# Side-chain edits to an antibody against a ribosomal subunit interface protein

The target was a bacterial ribosomal subunit interface protein.

Target sequence: MDIRIQSLKFDADTKLITFIEKKLAKLPKYYDEIRSIEVNLSLLPDFENKKVQFKIFIPGNDLVVERHSSRFEDAVIDCISVLKDLLVKVKEKKREI

Starting antibody Fv, numbered sequentially along each chain: VH: DVQLQESGPGLVKPSQSLSLTCTVTGYSITRHGTFNWIRQFPGNKLEWMGYINYVGITIYNPSLKSRISITRDTSKNQFFLQLNSVTTEDTATYYCAIITSYGGYWGQGTLVTVSA VL: DIVLTQSPTIMSVSPGEKVTLTCSASSSVDSYDFYWYQQKPGSSPKVWIYSASNLASGVPARFSGSGSGTSYSLTISSMEAEDAASYFCLQGDDRPYTFGGGTKLELK

A model of the two together, with the target as the first chain:
């Protein structure tokens, strides 16, 4: 499983990168055919301006989840929560065939 | 000032369905977190039954998956439990709860007795 | 399913004593998704510690939490009468979410 974390126009804190990697390491428990994950960190021009986007590349599907918050960690948590549940539903749909 | 309130019948007959409502004030069920049903049996054992998350995806305890349904009404800021084909082993105090990364909030619970 | 084991089931402690409650997991739990709850008789559980080590709002500073992986603890530096309650651990890392069996903490 390939993970690429990118920050647009700023340098992400090492603690933030480690936090994201730790959260992503658990995703294969929910679906074991994840090919790669792309994480895009950016700053919006307004209040609650920390944006995180996850792209999850799986066979036959690409999942995209994004949130913004006053802190990157909060946006990451919200995204991961939804990704876990989406992956469970993708796995369940495949097993119905 | 977050408040959760369970409501519904306190007595249900075997083989029927148990239906409960959680009314949430001071917290939006569409913004953040998971909206859970948890029950506590006589003897104090706690069992997580399932949740509906803030985008409307449901996840259930596999032990209940054939009998449980969790739904929501976002306009009323409410979420619901339905448990089908109940037996006396489903007698418990039922809680609704919000679980977040920063803590959580629980209702006061409602006792549901399954008896003939 | 991740099984959480709390031992002992009942613990009696004198006022002012240090208390350590433990919770063991059958497999590794992300400490970020590990919780402690306090429940007094007739009341619902209340979140006491979240993310293994963070005190919930209103929790006295004499409480602390620690641990990672398969071993977690809740510590009270000096037991007070109001601390007598049942304490439950919860993991929210893996589905289904699971609770420990609880430890009833009594004042001697």
């Amino acid at each position: 499983m390939d993970i690429r974390i990118q920050s647009l126009k700023f340098d992400a804190d090492t603690k933030l990168i480690t936090f994201i990697e730790k959260k992503l390491a658990k995703l294969p428990k929910y679906y074991d055919e994840i090919r790669s994950i792309e994480v895009n960190l950016s700053l919006l021009p307004d209040f609650e301006n920390k944006k995180v986007q996850f792209k999850i590349f799986i066979p036959g599907n690409d999942l995209v989840v994004e949130r913004h918050s006053s802190r990157f960690e909060d946006a990451v948590i919200d995204c991961i929560s939804v990704l876990k549940d989406l992956l469970v539903k993708v796995k369940e749909k495949k097993r119905e065939i | 000032d977050v408040q959760l309130q369970e409501s519904g019948p306190g007595l249900v007959k075997p083989s029927q369905s148990l239906s409960l409502t959680c009314t949430v004030t001071g917290y939006s069920i569409t913004r953040h977190g998971t909206f859970n049903w948890i029950r506590q049996f006589p003897g104090n054992k706690l069992e997580w039954m399932g949740y509906i998350n803030y985008v409307g995806i449901t996840i259930y305890n596999p032990s209940l998956k054939s009998r449980i349904s969790i739904t929501r009404d976002t306009s009323k800021n409410q979420f619901f439990l339905q448990l089908n084909s109940v037996t006396t082993e489903d007698t418990a105090t039922y809680y609704c709860a919000i679980i977040t990364s920063y803590g959580g909030y629980w209702g006061q619970g409602t006792l549901v007795t399954v008896s003939a | 399913d991740i099984v959480l084991t709390q031992s002992p089931t009942i613990m009696s402690v004198s006022p002012g004593e240090k208390v350590t409650l433990t919770c063991s997991a059958s497999s590794s739990v992300d400490s970020y998704d590990f919780y402690w709850y306090q429940q007094k008789p007739g009341s619902s559980p209340k979140v006491w510690i979240y993310s293994a080590s963070n005190l919930a709002s209103g929790v006295p500073a004499r409480f602390s939490g620690s641990g990672s992986g398969t071993s977690y603890s809740l510590t009270i530096s000096s037991m007070e009468a109001e601390d007598a309650a049942s304490y439950f651990c919860l993991q929210g890392d893996d589905r289904p979410y699971t609770f420990g069996g609880g430890t009833k903490l009594e004042l001697k």

All structures were predicted, and every verdict on binding came from computed assessment of their interfaces, not from measurement.

## Heavy-chain Ser101 to Ile

With the starting design as the baseline, heavy-chain Ser101 to Ile raised predicted affinity. This CDR-H3 serine had only grazed target Ile77, whereas isoleucine packed against both Ile77 and Asp74, probably covering that helix better. Light-chain Asp93 and Asp94 also gained polar contacts with target Lys84 and Tyr30, respectively, while heavy-chain His32 lost its hydrogen bond to target Asp78. This design became the running best.

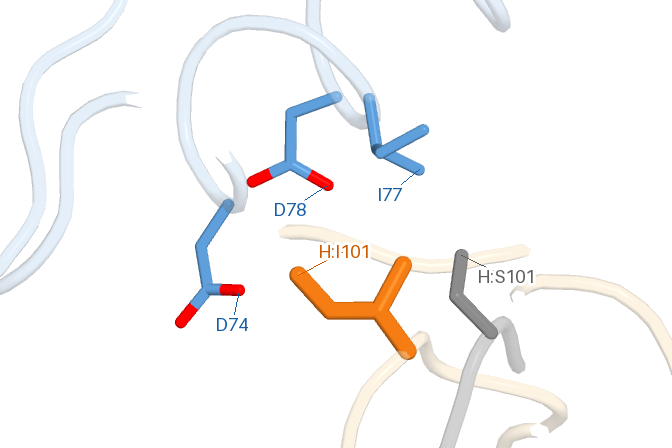
Heavy-chain Ser101 to Ile, with the old side chain in gray, the new in orange, and target Asp74, Ile77 and Asp78 in blue. Here and below, any dashes link polar atoms that lie close in one sampled model; the text follows the consensus of the predictions, so the two can differ.

## Heavy-chain Tyr54 to Glu and Ile57 to Ser

Heavy-chain Tyr54 to Glu with Ile57 to Ser left the predicted hold on the target far looser. In CDR-H2, the tyrosine had rested against target Arg67 and Val82, and the isoleucine against Asp85, Leu86 and Lys89. The variant could not be docked reliably, and neither edit could be blamed separately.

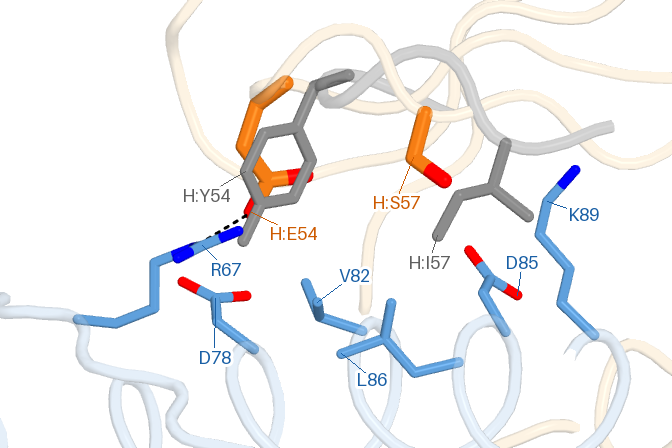
Heavy-chain Tyr54 to Glu and Ile57 to Ser, with target Arg67, Val82, Asp85, Leu86 and Lys89.

## Light-chain Tyr32 to Trp

The binder was changed by light-chain Tyr32 to Trp, and modelled binding was impaired. The CDR-L1 tyrosine had touched target Phe19 and Ile77, but tryptophan retained only Phe19. The larger ring may have fitted poorly between these helical residues.

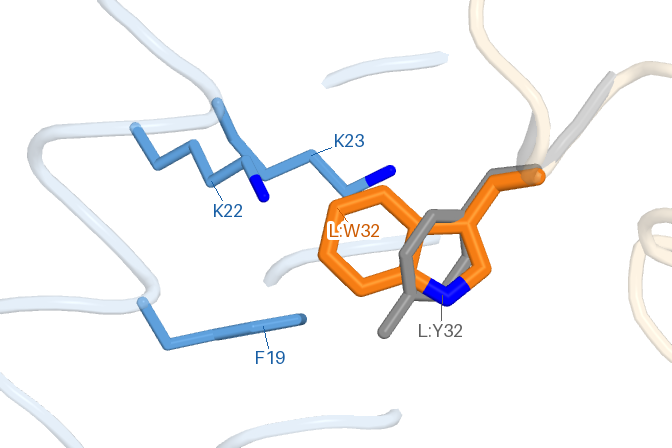
Light-chain Tyr32 to Trp near target Phe19, Lys22 and Lys23, with the old binder superposed on the new pose.

## Heavy-chain Tyr102 to Leu and light-chain Asp33 to Asn

Once heavy-chain Tyr102 to Leu and light-chain Asp33 to Asn were introduced, the predicted interaction weakened sharply. The CDR-H3 tyrosine had packed against and hydrogen-bonded to target Asp74, while the CDR-L1 aspartate had only brushed target Lys84. A hydroxyl and a charge were removed together, and with no dependable pose the cause remained unresolved.

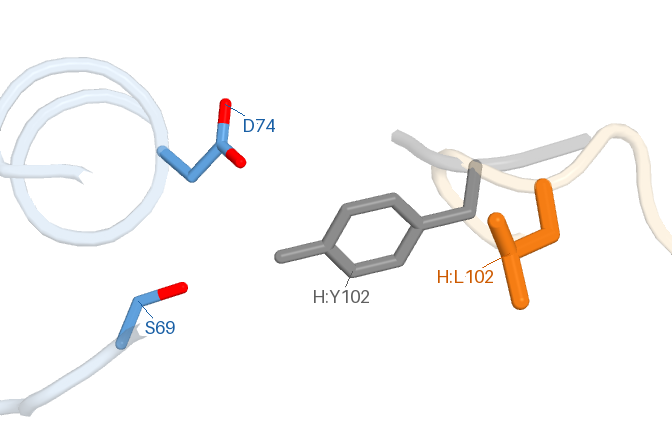
Heavy-chain Tyr102 to Leu near target Ser69 and Asp74, with the variant superposed on the earlier pose.

## Heavy-chain Ile59 to Leu

For heavy-chain Ile59 to Leu, computed affinity was far lower than for the running best. The CDR-H2 isoleucine had lain against target Asp85 and Val88, and the variant had no trustworthy pose. Leucine is similarly hydrophobic but branches differently; the contacts did not explain so large a loss.

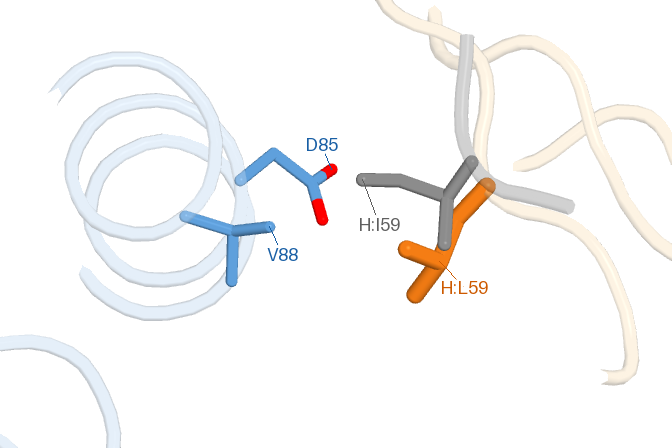
Heavy-chain Ile59 to Leu, with target Asp85 and Val88.

## Heavy-chain Ile57 to Asn

Engineered into the running best, heavy-chain Ile57 to Asn greatly loosened predicted binding. No reliable pose remained. This single edit suggested that isoleucine's fit against target Asp85, Leu86 and Lys89 mattered, since a polar amide is a poor substitute against leucine and the aliphatic stem of lysine.

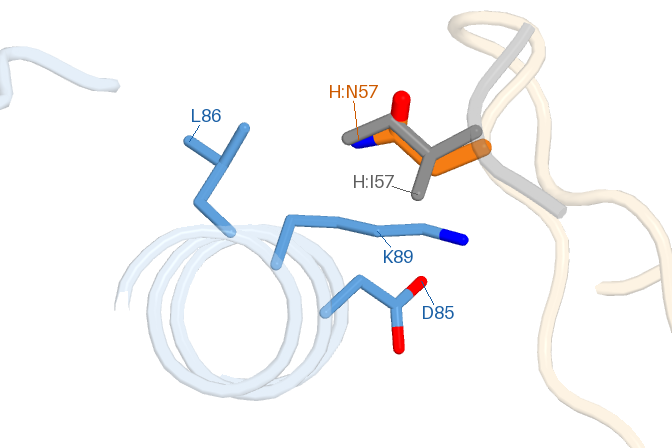
Heavy-chain Ile57 to Asn, with target Asp85, Leu86 and Lys89.

## Heavy-chain Tyr54 to Asp and Ile57 to Ser

Relative to the running best, heavy-chain Tyr54 to Asp with Ile57 to Ser lowered predicted affinity steeply. The binder again could not be placed with confidence. Losing the isoleucine's packing on the target helix might have sufficed, so the result said little about whether an acid could replace the tyrosine beside target Arg67.

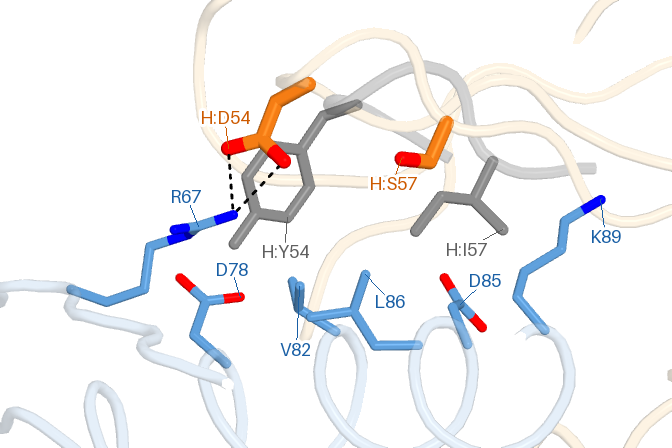
Heavy-chain Tyr54 to Asp and Ile57 to Ser, with target Arg67, Val82, Asp85, Leu86 and Lys89.

## Light-chain Tyr32 to Thr

Light-chain Tyr32 to Thr left the modelled hold on the target tighter. Threonine gave up the ring's contact with target Phe19 and hydrogen-bonded to Lys23, while light-chain Arg95 gained a hydrogen bond to target Ser81. A small polar side chain apparently suited this site better than an aromatic one. The edit was carried forward.

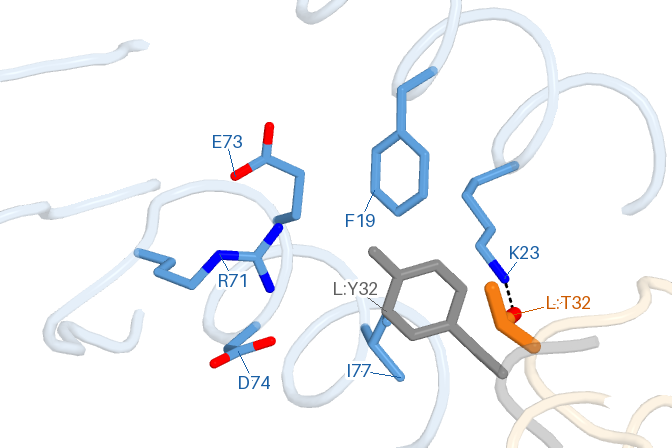
Light-chain Tyr32 to Thr, with target residues including Phe19, Lys23 and Ile77.

## Heavy-chain Ile101 to Val and Tyr102 to Thr

The binder was next changed by heavy-chain Ile101 to Val and Tyr102 to Thr, and predicted binding suffered. Valine kept target Ile77 but no longer reached Asp74, and threonine made no lasting contact. Both shortened CDR-H3 side chains thus left Asp74, a plausible cause, although light-chain Arg95 also lost its bond to target Ser81.

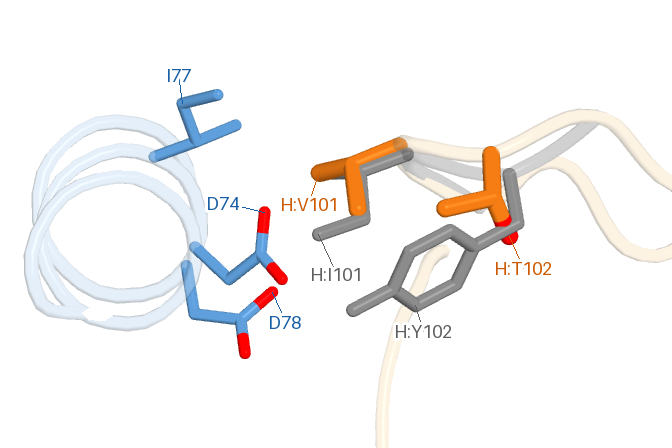
Heavy-chain Ile101 to Val and Tyr102 to Thr, with target Asp74, Ile77 and Asp78.

## Heavy-chain Ile101 to Arg and light-chain Asp30 to His

Once heavy-chain Ile101 to Arg and light-chain Asp30 to His were introduced, the computed interaction strengthened. Arginine preserved the packing on target Asp74 and Ile77 and added salt bridges to Asp74 and Asp78, matching a patch both nonpolar and acidic. The CDR-L1 histidine still touched target Lys23 but lacked the aspartate's salt bridge. Light-chain Asp94 exchanged its bond to target Tyr30 for a salt bridge to Lys26. Neither edit was isolated, and both entered the running best.

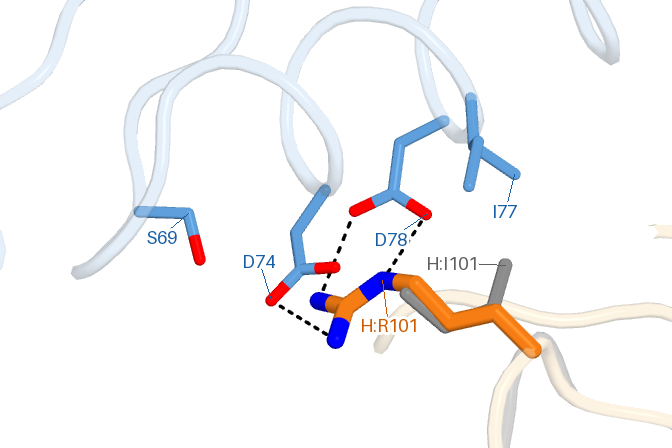
Heavy-chain Ile101 to Arg, with target Ser69, Asp74, Ile77 and Asp78.

## Heavy-chain Arg101 to Val and Tyr102 to Thr

With heavy-chain Arg101 to Val and Tyr102 to Thr, predicted affinity was lower than that of the running best. Valine touched only target Ile77, forfeiting the salt bridges to Asp74 and Asp78, and threonine lost the tyrosine's hydrogen bond to Asp74. Leaving these acids without CDR-H3 partners probably contributed.

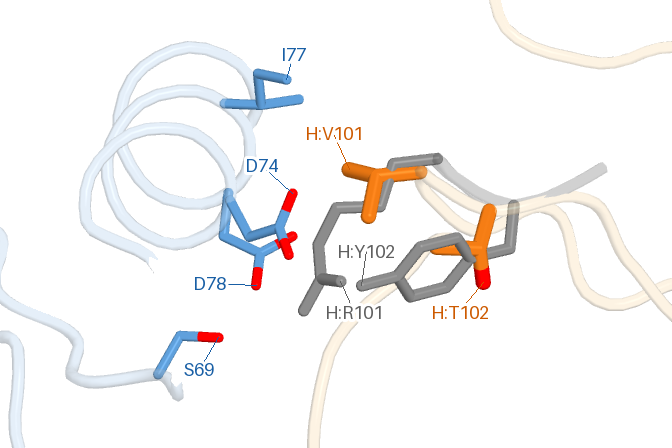
Heavy-chain Arg101 to Val and Tyr102 to Thr, with target Ser69, Asp74, Ile77 and Asp78.

## Light-chain Thr32 to Leu and Asp93 to Glu

Built into the running best, light-chain Thr32 to Leu and Asp93 to Glu loosened modelled binding substantially. Leucine kept the threonine's contact with target Ile77 and added Phe19, but could not hydrogen-bond to Lys23. In CDR-L3, glutamate formed salt bridges to target Lys23 and Lys26 instead of Lys26 and Lys84, and the backbone bond to Tyr30 disappeared. Heavy-chain contacts with target Asp78 were also lost, suggesting a wider shift.

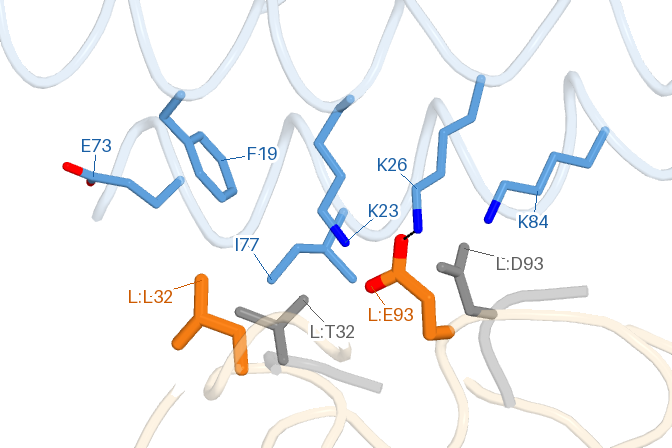
Light-chain Thr32 to Leu and Asp93 to Glu, with target residues including Phe19, Lys23, Lys26 and Lys84.

## Heavy-chain Thr34 to Ala

Against the running best, heavy-chain Thr34 to Ala reduced predicted affinity markedly. The CDR-H1 threonine had only skimmed target Ser81, and alanine made no stable contact. However, heavy-chain Tyr54 lost its contacts with target Arg67 and Asp78, and heavy-chain Val55 left target Val82. The threonine may therefore have helped position CDR-H2.

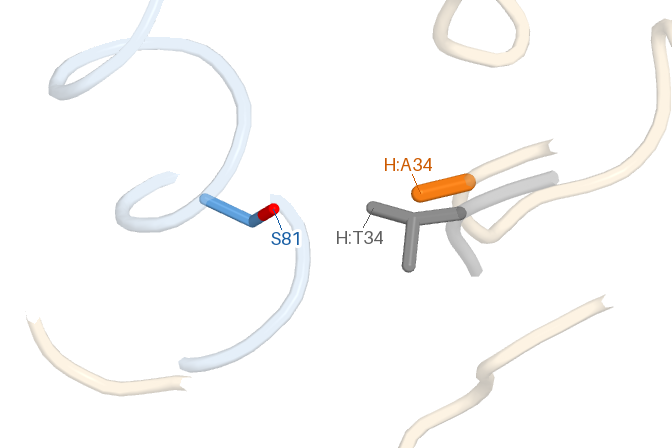
Heavy-chain Thr34 to Ala, with target Ser81.

## Heavy-chain Ile57 to Leu and light-chain Arg95 to Gln

Heavy-chain Ile57 to Leu with light-chain Arg95 to Gln left the predicted hold much looser. No credible pose emerged. The first edit reshaped the side chain facing target Asp85, Leu86 and Lys89. The second removed a CDR-L3 charge that had paired with target Asp85, albeit close to the like-charged Lys84. Either could have been responsible.

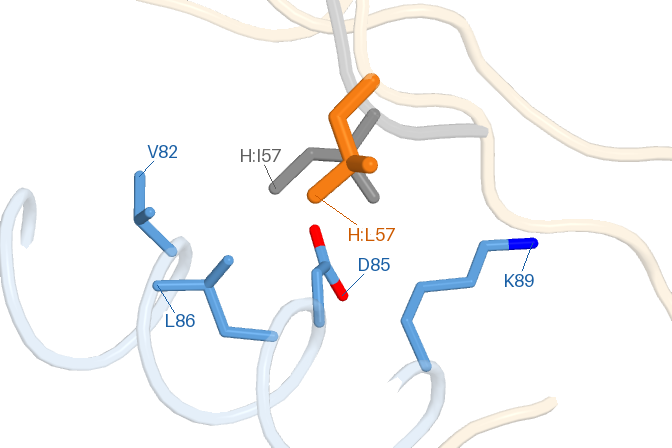
Heavy-chain Ile57 to Leu near target Val82, Asp85, Leu86 and Lys89, with the variant superposed on the earlier pose.

## Heavy-chain Tyr54 to Glu and Tyr102 to Asp

When the binder was changed by heavy-chain Tyr54 to Glu and Tyr102 to Asp, predicted binding was enhanced. Glutamate lost the hydrogen bond to the backbone of target Asp78, but still packed on Val82 and formed a salt bridge with Arg67 on the strand. Aspartate gave up the bond to target Asp74 and found no steady partner, while heavy-chain Arg101 gained packing on target Asp78.

Both edits were kept, with the credit undivided. The result suggested that Ser57 had undermined the earlier Glu54 design, although the backgrounds differed.

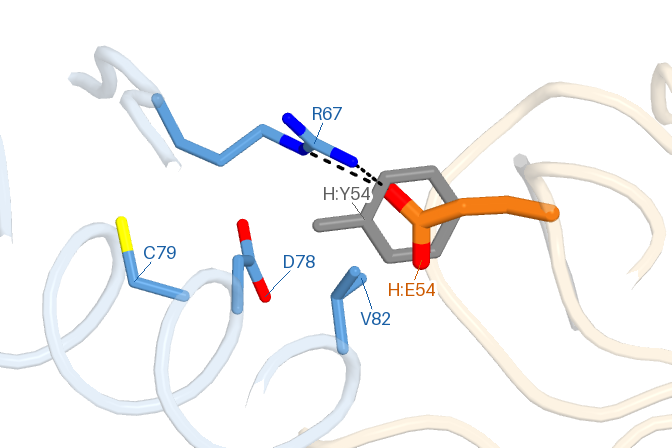
Heavy-chain Tyr54 to Glu, with target Arg67, Asp78, Cys79 and Val82.

## Light-chain Thr32 to Leu and Arg95 to Lys

After light-chain Thr32 to Leu and Arg95 to Lys were introduced, the modelled interaction weakened greatly. Lysine retained the salt bridge to target Asp85, while leucine again traded the Lys23 hydrogen bond for Phe19 packing. Light-chain Ser28, Asp33 and Asp93 also lost contacts with target Lys23 or Lys26. Leucine may have disturbed this polar network, but it was never tested alone.

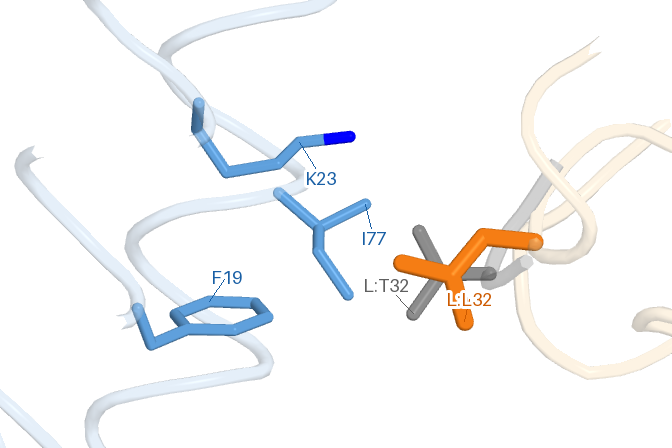
Light-chain Thr32 to Leu, with target Phe19, Lys23 and Ile77.

## Heavy-chain Ile59 to Arg

For heavy-chain Ile59 to Arg, predicted affinity was similar to that of the running best. Arginine maintained the packing on target Asp85 and Val88 and added a salt bridge to Asp85. However, light-chain Arg95 lost its own bridge to that aspartate, and heavy-chain Thr58 lost its backbone bond to target Lys89. Gains and losses apparently cancelled, and the edit was not kept.

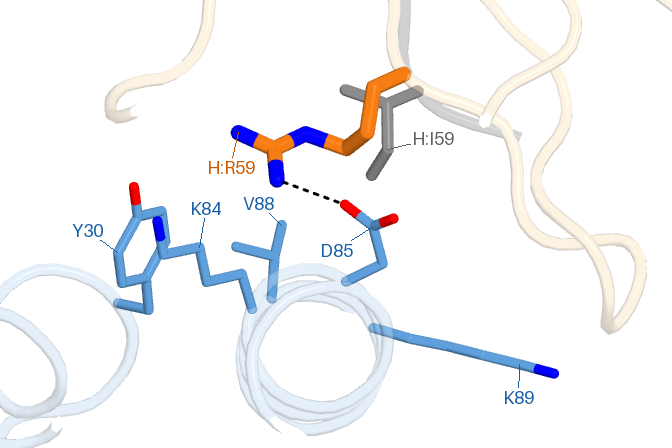
Heavy-chain Ile59 to Arg, with target residues including Lys84, Asp85, Val88 and Lys89.

## The final design

The best design overall carried heavy-chain Tyr54 to Glu, Ser101 to Arg and Tyr102 to Asp, with light-chain Asp30 to His and Tyr32 to Thr. It was predicted to bind far better than the starting design, through a confidently modelled interface.

Final sequence: VH: DVQLQESGPGLVKPSQSLSLTCTVTGYSITRHGTFNWIRQFPGNKLEWMGYINEVGITIYNPSLKSRISITRDTSKNQFFLQLNSVTTEDTATYYCAIITRDGGYWGQGTLVTVSA VL: DIVLTQSPTIMSVSPGEKVTLTCSASSSVHSTDFYWYQQKPGSSPKVWIYSASNLASGVPARFSGSGSGTSYSLTISSMEAEDAASYFCLQGDDRPYTFGGGTKLELK

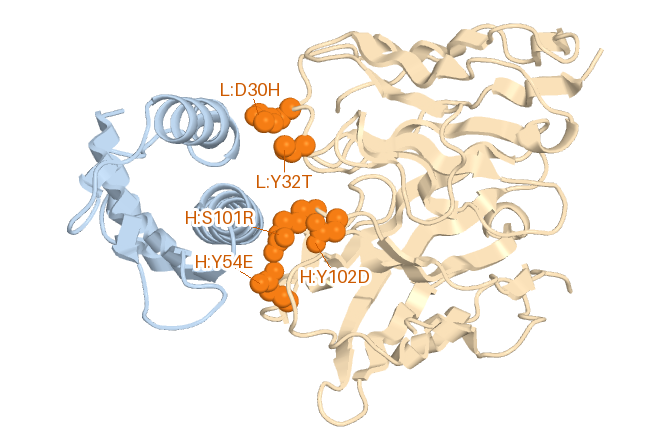
The final complex, with the target in pale blue, the binder in pale orange and side chains that differ from the start as orange spheres.

## What the predictions favored

Along the target helix from Asp74 to Lys89, the predictions favored packing combined with complementary charge. Heavy-chain position 101 did best in designs with arginine, which covered target Ile77 and paired with Asp74 and Asp78. Heavy-chain Glu54 suited target Arg67 and Val82. Target Asp85 was held by hydrogen bonds from heavy-chain Tyr51 and Asn53 and a salt bridge from light-chain Arg95. Beside it, every design that replaced heavy-chain Ile57 fared far worse, while heavy-chain position 59 accepted isoleucine or arginine but not leucine.

On the lysine-rich helix, the predictions favored small polar and acidic light-chain side chains: Thr32 and Asp33 for target Lys23, Asp93 for Lys26 and the other helix's Lys84, and Asp94 for Lys26 and Lys29. They argued against bulky hydrophobic residues at light-chain position 32, shortening heavy-chain positions 101 and 102 together, and trimming heavy-chain Thr34, however little of the target it touched.